# Minibinder designs against a Pseudosulfitobacter acyl-CoA transferase

The target is an acyl-CoA transferase from Pseudosulfitobacter, or possibly one domain of it.

Target sequence: MQVDLVIARLKANVPALQDRVRGAGDFAALLRSGSEPQAPTFAHVLYAGIVGVGRPALATGAYRQETATGINIMLTIRTSGADGQKALDDVEELEKAILAALCGWAPSEETGVFQFVRSGMVQFQKGVMRWQIDLTITDQLRISQ

Starting binder sequence: SEEEFENSEEVIEDLKDILKKGDSDEQFKSIKEKYGDYLGDDALSFIEENLENQKFTILAILEEVFKQN

Predicted structure:
Amino acid sequence: MQVDLVIARLKANVPALQDRVRGAGDFAALLRSGSEPQAPTFAHVLYAGIVGVGRPALATGAYRQETATGINIMLTIRTSGADGQKALDDVEELEKAILAALCGWAPSEETGVFQFVRSGMVQFQKGVMRWQIDLTITDQLRISQ
Amino acid sequence: SEEEFENSEEVIEDLKDILKKGDSDEQFKSIKEKYGDYLGDDALSFIEENLENQKFTILAILEEVFKQN
Repeated sequence: MQVDLVIARLKANVPALQDRVRGAGDFAALLRSGSEPQAPTFAHVLYAGIVGVGRPALATGAYRQETATGINIMLTIRTSGADGQKALDDVEELEKAILAALCGWAPSEETGVFQFVRSGMVQFQKGVMRWQIDLTITDQLRISQ
Repeated sequence: SEEEFENSEEVIEDLKDILKKGDSDEQFKSIKEKYGDYLGDDALSFIEENLENQKFTILAILEEVFKQN
């Protein structure tokens, strides 16, 4: 759910990415095949788990707890060996645009907003740089008896 | 020799079990020993570099790899 909403948001609000925003299945296929993307930049939206935050509220017949869902944006940037600095410049501009599209955004009235957690380079080899942007969004777990 | 995995659910449960024990170096060694020929060098390099800090994300990616088997 959250992953699909983020994909749609990035496609609509980050023109440099166009339609090059995919999910975990496409990323897994990319890694396993060893093939590089044909385009110079791709984004993959990855689910990074969920944790309980804050004190649960317990009432007769109900359980409520705030949660934080992790979402990672994985940028795969193709670069020539001579253009490593250009890839870093491109990441800087893409990261700004991605954070502008997501930070403070609530995908529904029932969720909190996306918040920036951290970003950085997570891999660089064979002329491919992978840069990861980590965000969280709060929501509420509600369980009735 | 390379063998195809016939039961992705058993592989996924084994991966979960591997990630419950030891440190990230021991976990990576186990993944490489059991699944490295299937995963390939690019996936192994990504896992090795990111397993310590991103176990849940790595597991989610691996689940997709073996579901597409």

All structures and binding effects here are predictions from modelled interfaces, not measurements.

Design 1. Once Y38M and Q68H are introduced into the starting binder, which is the initial baseline, the predicted interaction weakens. Binder Y38, on helix 2, rests against target R32 and makes a backbone hydrogen bond to it, while binder loop residue Q68 hydrogen-bonds to the backbone of target G25. The variant cannot be placed reliably on the target, so the fate of these contacts is unknown.

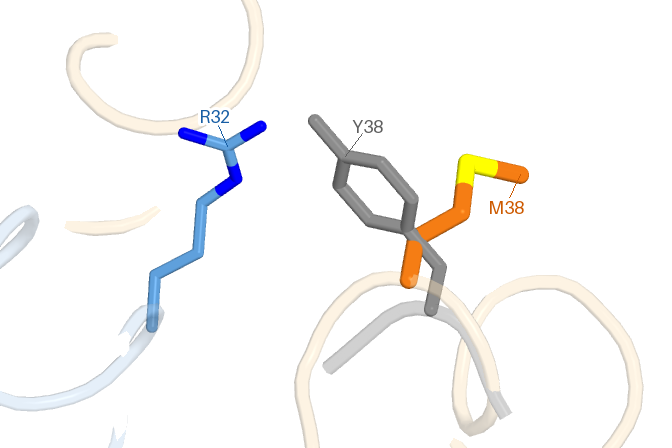
Y38M beside target R32, with the old side chain in gray, the new one in orange and the target in blue. Each close-up shows one of several predicted models, with close polar atoms joined by dashes; some don't hold up in repeat predictions, and the text doesn't count them.

Design 2. F56Q likely makes the binder neither tighter nor looser than the baseline in the model. On helix 4, binder F56 lies against target G49, whereas glutamine only grazes target A48. Binder E49 gains a hydrogen bond to target Q123, which may offset the lost packing. The aromatic ring appears dispensable, but the substitution is not carried forward.

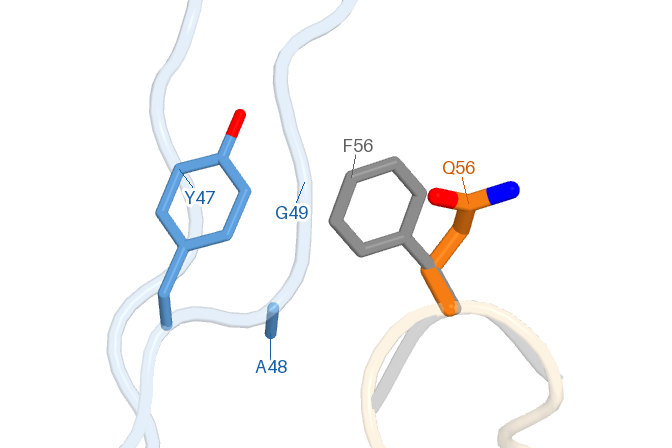
F56Q beside target Y47, A48 and G49.

Design 3. Swapped into the baseline, L39I and S45M are predicted to impair binding. Both original residues are peripheral: binder L39, on helix 2, brushes target R32, and binder S45, on helix 3, just reaches target Q123 and Q125. The variant has no dependable modelled position, and these faint contacts do not explain the loss.

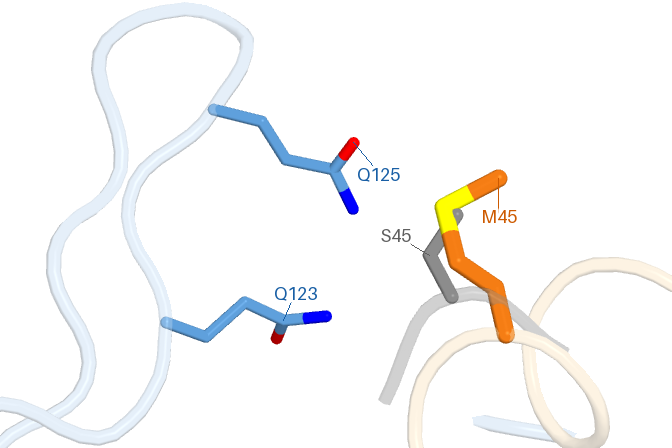
S45M beside target Q123 and Q125.

Design 4. F46L with A60G: a worse predicted binder. Binder F46 extends from helix 3 into a patch formed by target F27, L31, M74, Q123 and R130, while binder A60 only skims target Y47. Leucine may fill that patch less well, and glycine may loosen helix 4. Neither idea can be checked, because the variant's placement is uncertain.

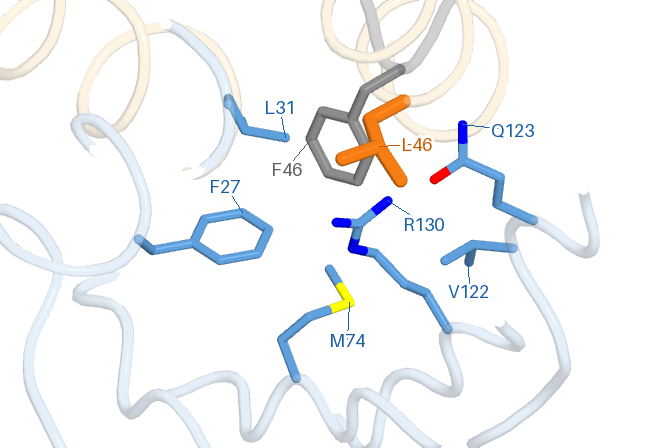
F46L among target F27, L31, M74, V122, Q123 and R130.

Design 5. When Y38Q and N50W are introduced, the modelled complex is weaker. The pair replaces the binder tyrosine that leans on target R32 and the helix 3 asparagine that hydrogen-bonds to the backbone of target V122. A bulky indole may be a poor stand-in for that small amide, but no reliable bound arrangement emerges, and either substitution could be responsible.

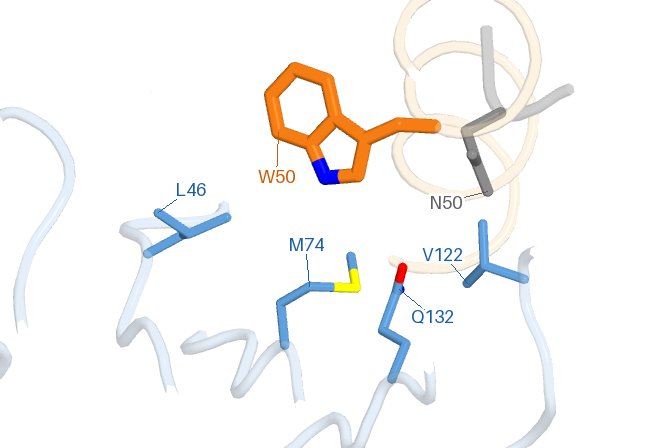
N50W near target L46, M74, V122 and Q132.

Design 6. The predicted binding outlook for A43F with A60Q is strongly positive. On helix 3, binder A43 meets only target L31, while phenylalanine spans A28, L31 and R32 along the target helix. On helix 4, glutamine turns a marginal contact into packing against target A24 and a hydrogen bond to the backbone of target Y47. Both larger side chains plausibly use space that alanine leaves empty, though their contributions are not separated. The gain comes despite binder V65 losing target A28 and binder Q68 losing its bond to target G25. This design becomes the baseline.

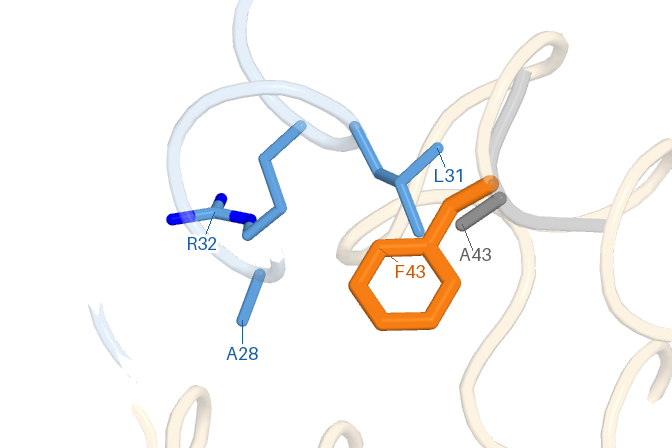
A43F beside target A28, L31 and R32.

Design 7. Once D42E and F56V are introduced, the predicted interaction strengthens. Binder D42, on helix 3, forms a salt bridge with target K126. Glutamate, longer by a methylene, pairs with target R130 instead, lies against target G34, hydrogen-bonds to the backbone and side chain of target S35, and makes a backbone hydrogen bond to target Q123. Binder V56 keeps the phenylalanine's packing against target Y47 and A48, but not G49. Nearby, binder T57 gains target L46 and the Y47 backbone, and binder I61 gains target A28. Extra reach and a closer fit of helix 4 may both help. Both substitutions join the baseline.

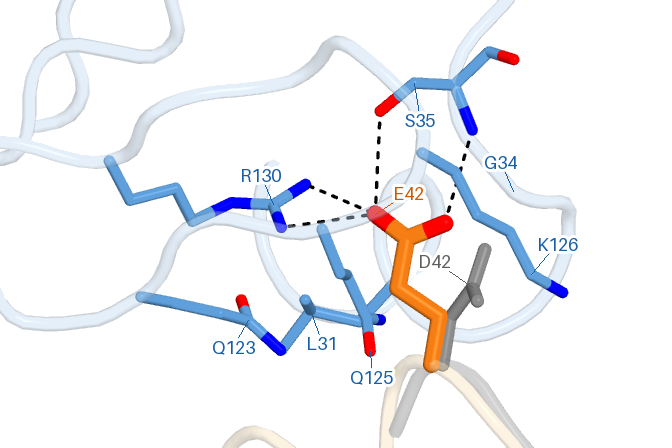
D42E among target L31, G34, S35, Q123, Q125, K126 and R130.

Design 8. F43W is expected to make the binder far looser than the baseline. Binder F43 sits against target A28, L31 and R32, and with tryptophan the model finds no convincing way to seat the binder. As this is the only substitution, the site probably has room for a phenyl ring but not for the larger indole.

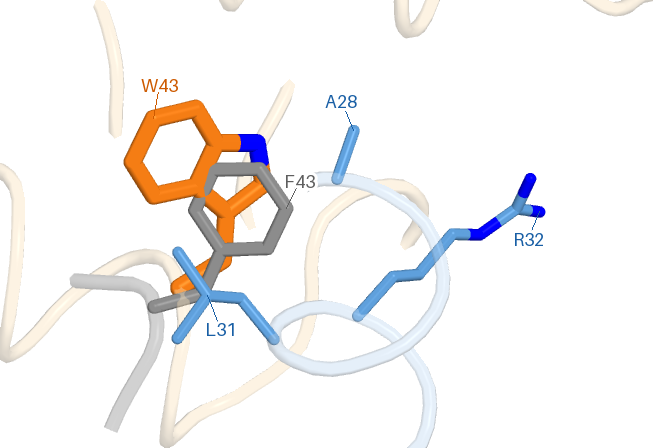
F43W beside target A28, L31 and R32.

Design 9. Swapped into the baseline, I47F and V65L severely impair predicted binding. Binder position 47, on helix 3, makes no lasting target contact with either side chain. On helix 4, leucine keeps the contact of binder V65 with target R32 and adds target A28. The contacts do not explain the drop, although a ring at binder position 47 might disturb the binder's own packing.

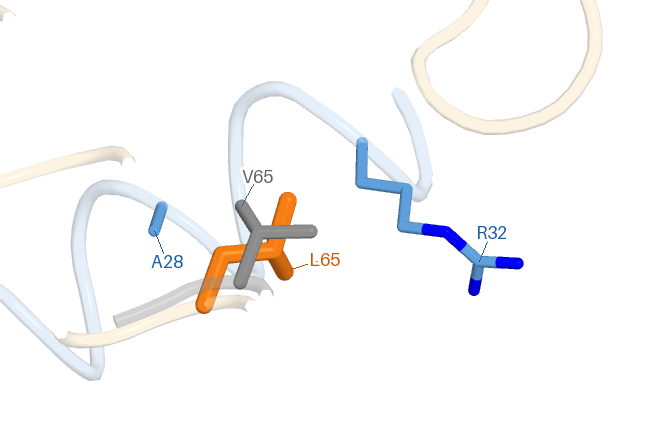
V65L beside target A28 and R32.

Design 10. E49Q with V56E: a far worse binder in the model. Binder position 49, on helix 3, stays at the fringe of target V122 and Q123. Binder V56 fits against target Y47 and A48, whereas glutamate merely brushes target A48 and G49. The hydrogen bonds from binder E42 to target S35 and from binder S45 to target Q123 also disappear. A charge may suit the largely nonpolar spot beside binder position 56 poorly, but V56E is not tested alone.

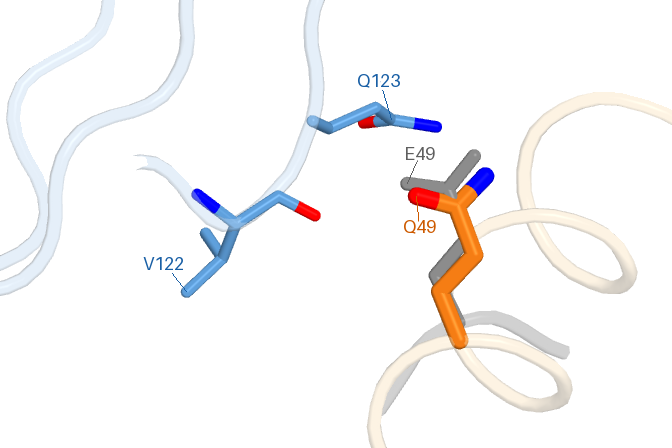
E49Q beside target V122 and Q123.

Design 11. When L39Y is introduced, the computed complex is much weaker. Binder L39 only grazes target L31 and R32, and tyrosine has no persistent target contact. The larger changes lie elsewhere: binder E42 loses its hydrogen bonds to target S35 and binder F43 loses target A28, although binder T57 gains a bond to target N72. Added bulk on helix 2 may shift the neighbouring start of helix 3.

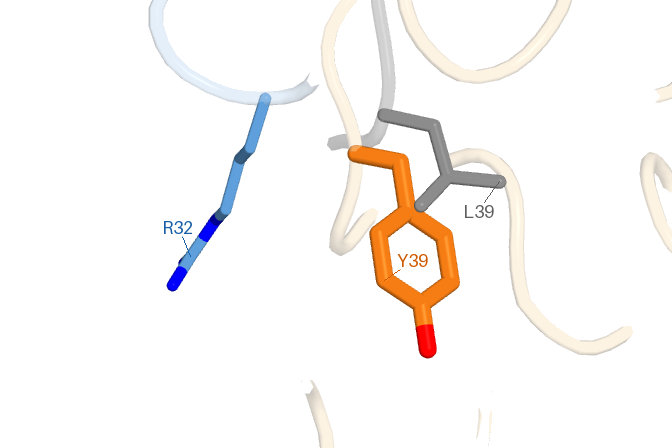
L39Y near target R32.

Design 12. The predicted binding outlook for T57V is positive. On helix 4, binder T57 contacts target L46 and hydrogen-bonds to the backbone of target Y47. Valine, similar in shape but with a methyl in place of the hydroxyl, settles against target A48 instead. Binder F43 gains a backbone-to-backbone hydrogen bond with target L31, while binder I61 loses target A28. This stretch of target strand seems to favor a nonpolar partner even at the cost of a hydrogen bond. T57V joins the baseline.

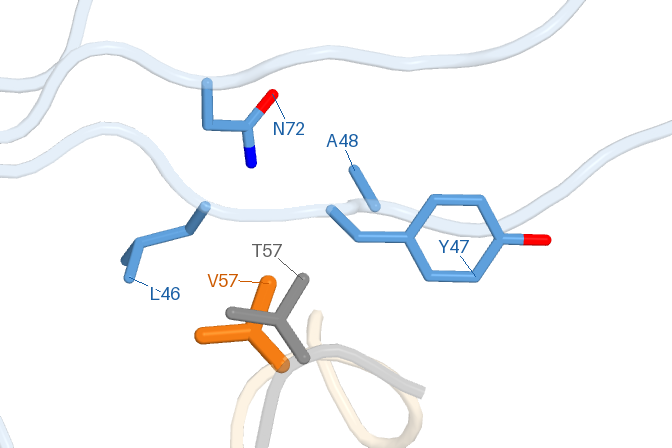
T57V among target L46, Y47, A48 and N72.

Design 13. Once F43Y and E64R are introduced, the predicted interaction weakens sharply. Tyrosine adds a hydroxyl to the ring that lies along target A28, L31 and R32. Arginine reverses the charge of binder E64, on helix 4, next to target A24 and G25. Crowding or unfavorable electrostatics could be the cause, but the variant's position is too uncertain to tell.

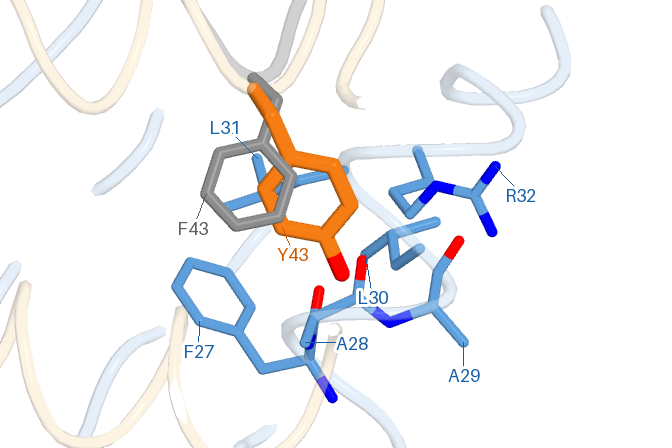
F43Y, with the variant laid onto the earlier design's pose, beside target F27, A28, A29, L30, L31 and R32.

Design 14. S45M likely leaves the binder neither tighter nor looser in the model. Binder S45 now hydrogen-bonds to target Q123 and Q125, and methionine trades those bonds for packing against Q125, apparently an even exchange. This points toward L39I as the problem in design 3, although the baseline differs. S45M is not kept.

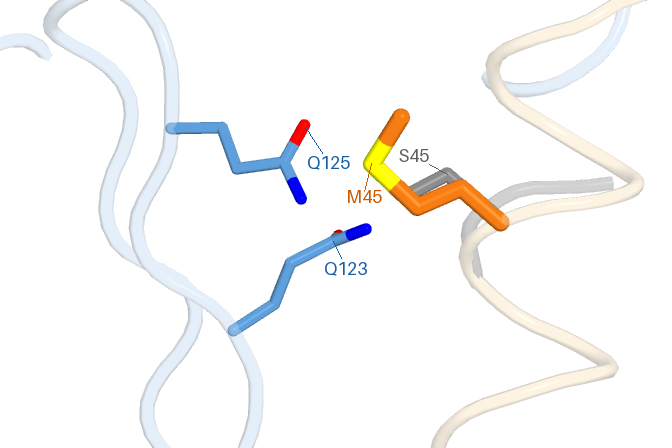
S45M beside target Q123 and Q125.

Design 15. Swapped into the baseline, E42M and F46Y are predicted to impair binding. Methionine touches target L30, L31 and G34, but gives up the glutamate's salt bridge to target R130 and hydrogen bonds to target S35. Tyrosine retains target F27, L31 and M74 but loses Q123 and R130. Binder V57 gains target L46 and binder I61 gains target A28, yet the added nonpolar contact seems not to repay the losses.

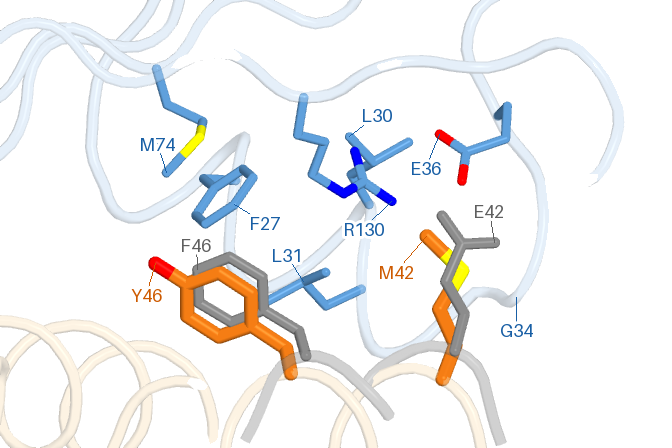
E42M and F46Y among target F27, L30, L31, G34, E36, M74 and R130.

Design 16. Q54Y with Q60M: a far worse predicted binder. Binder loop residue Q54 hydrogen-bonds to target N72 and Q132, whereas tyrosine simply rests against target V122 and Q132. Methionine still touches target Y47, but loses the bond to its backbone and the contact with target A24. Binder F43 also loses target A28 and its backbone bond to target L31. New contacts from binder E49 and I61 do not compensate, suggesting that one or both amides matter.

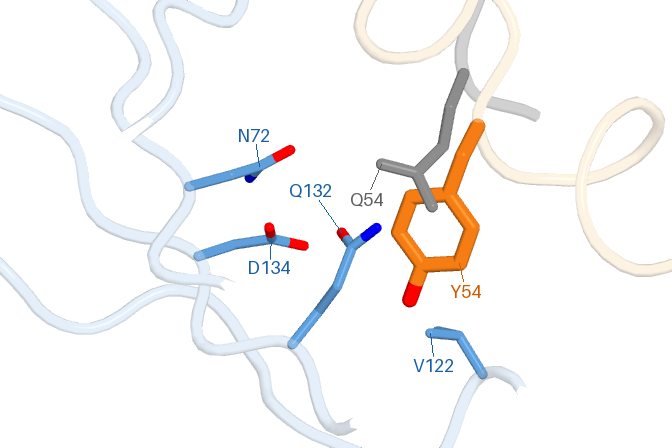
Q54Y near target N72, V122, Q132 and D134.

Design 17. When F46Y is introduced alone, the modelled complex is weaker. The ring keeps target F27, L31, M74 and Q123 but loses R130. Binder F43 loses its backbone bond to target L31, while binder V57 gains target L46. The hydroxyl probably fits this largely hydrophobic patch poorly. F46Y could thus account for the loss in design 15, leaving the effect of E42M unresolved.

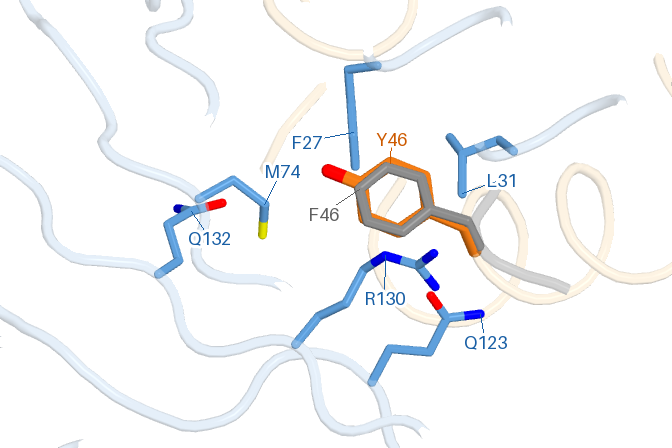
F46Y among target F27, L31, M74, Q123, R130 and Q132.

Design 18. The predicted binding outlook for V56M with E64Y is strongly negative. In this baseline binder V56 covers target Y47, A48 and G49, while methionine retains only A48. Tyrosine meets target A24 and G25 just as binder E64 does, and binder I61 gains target A28. A flexible chain may cover the strand less well than compact valine, or the glutamate's charge may matter.

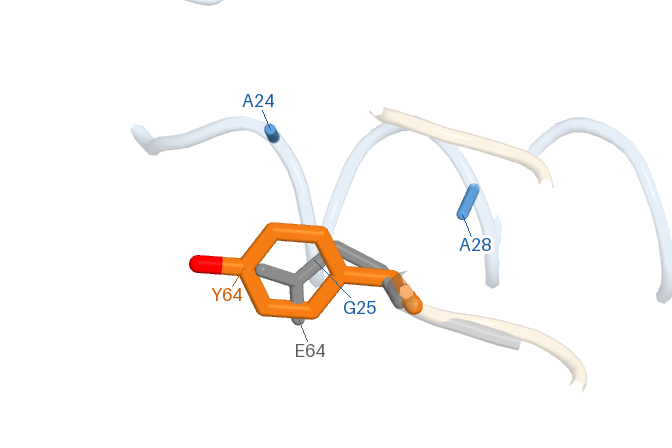
E64Y beside target A24, G25 and A28.

The best overall is design 12, which carries D42E, A43F, F56V, T57V and A60Q. It is predicted to bind far better than the starting binder, and its interface is modelled with confidence.

Final binder sequence: SEEEFENSEEVIEDLKDILKKGDSDEQFKSIKEKYGDYLGDEFLSFIEENLENQKVVILQILEEVFKQN

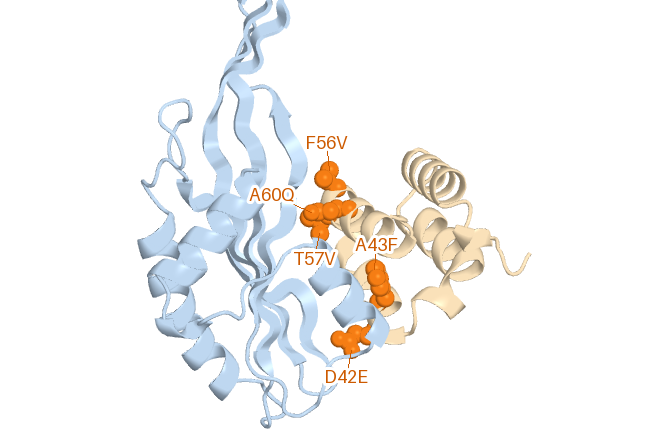
The final complex, with the target in pale blue, the binder in pale orange and the side chains that differ from the start as orange spheres.

Against this target, the predictions favor an interface carried by binder helices 3 and 4. Helix 3 does best with phenylalanine at binder position 43, along target A28, L31 and R32, and at binder position 46, against target F27, L31 and M74. Beside these rings, the favored design has glutamate at binder position 42, reaching target S35 and R130.

On helix 4, the predictions favor compact nonpolar side chains at binder positions 56 and 57, facing target Y47 to G49. Amides at binder positions 50, 54 and 60 supply hydrogen bonds to the target's strands. Of the retained substitutions, only T57V is shown to help on its own, as the others arrive in pairs.

The clearest things to avoid are F43W, F46Y and L39Y, each of which lowers predicted binding by itself. Paired substitutions argue more tentatively against a charged or long side chain at binder position 56, against exchanging the interface amides for hydrophobic residues, and against replacing binder Y38 or E64.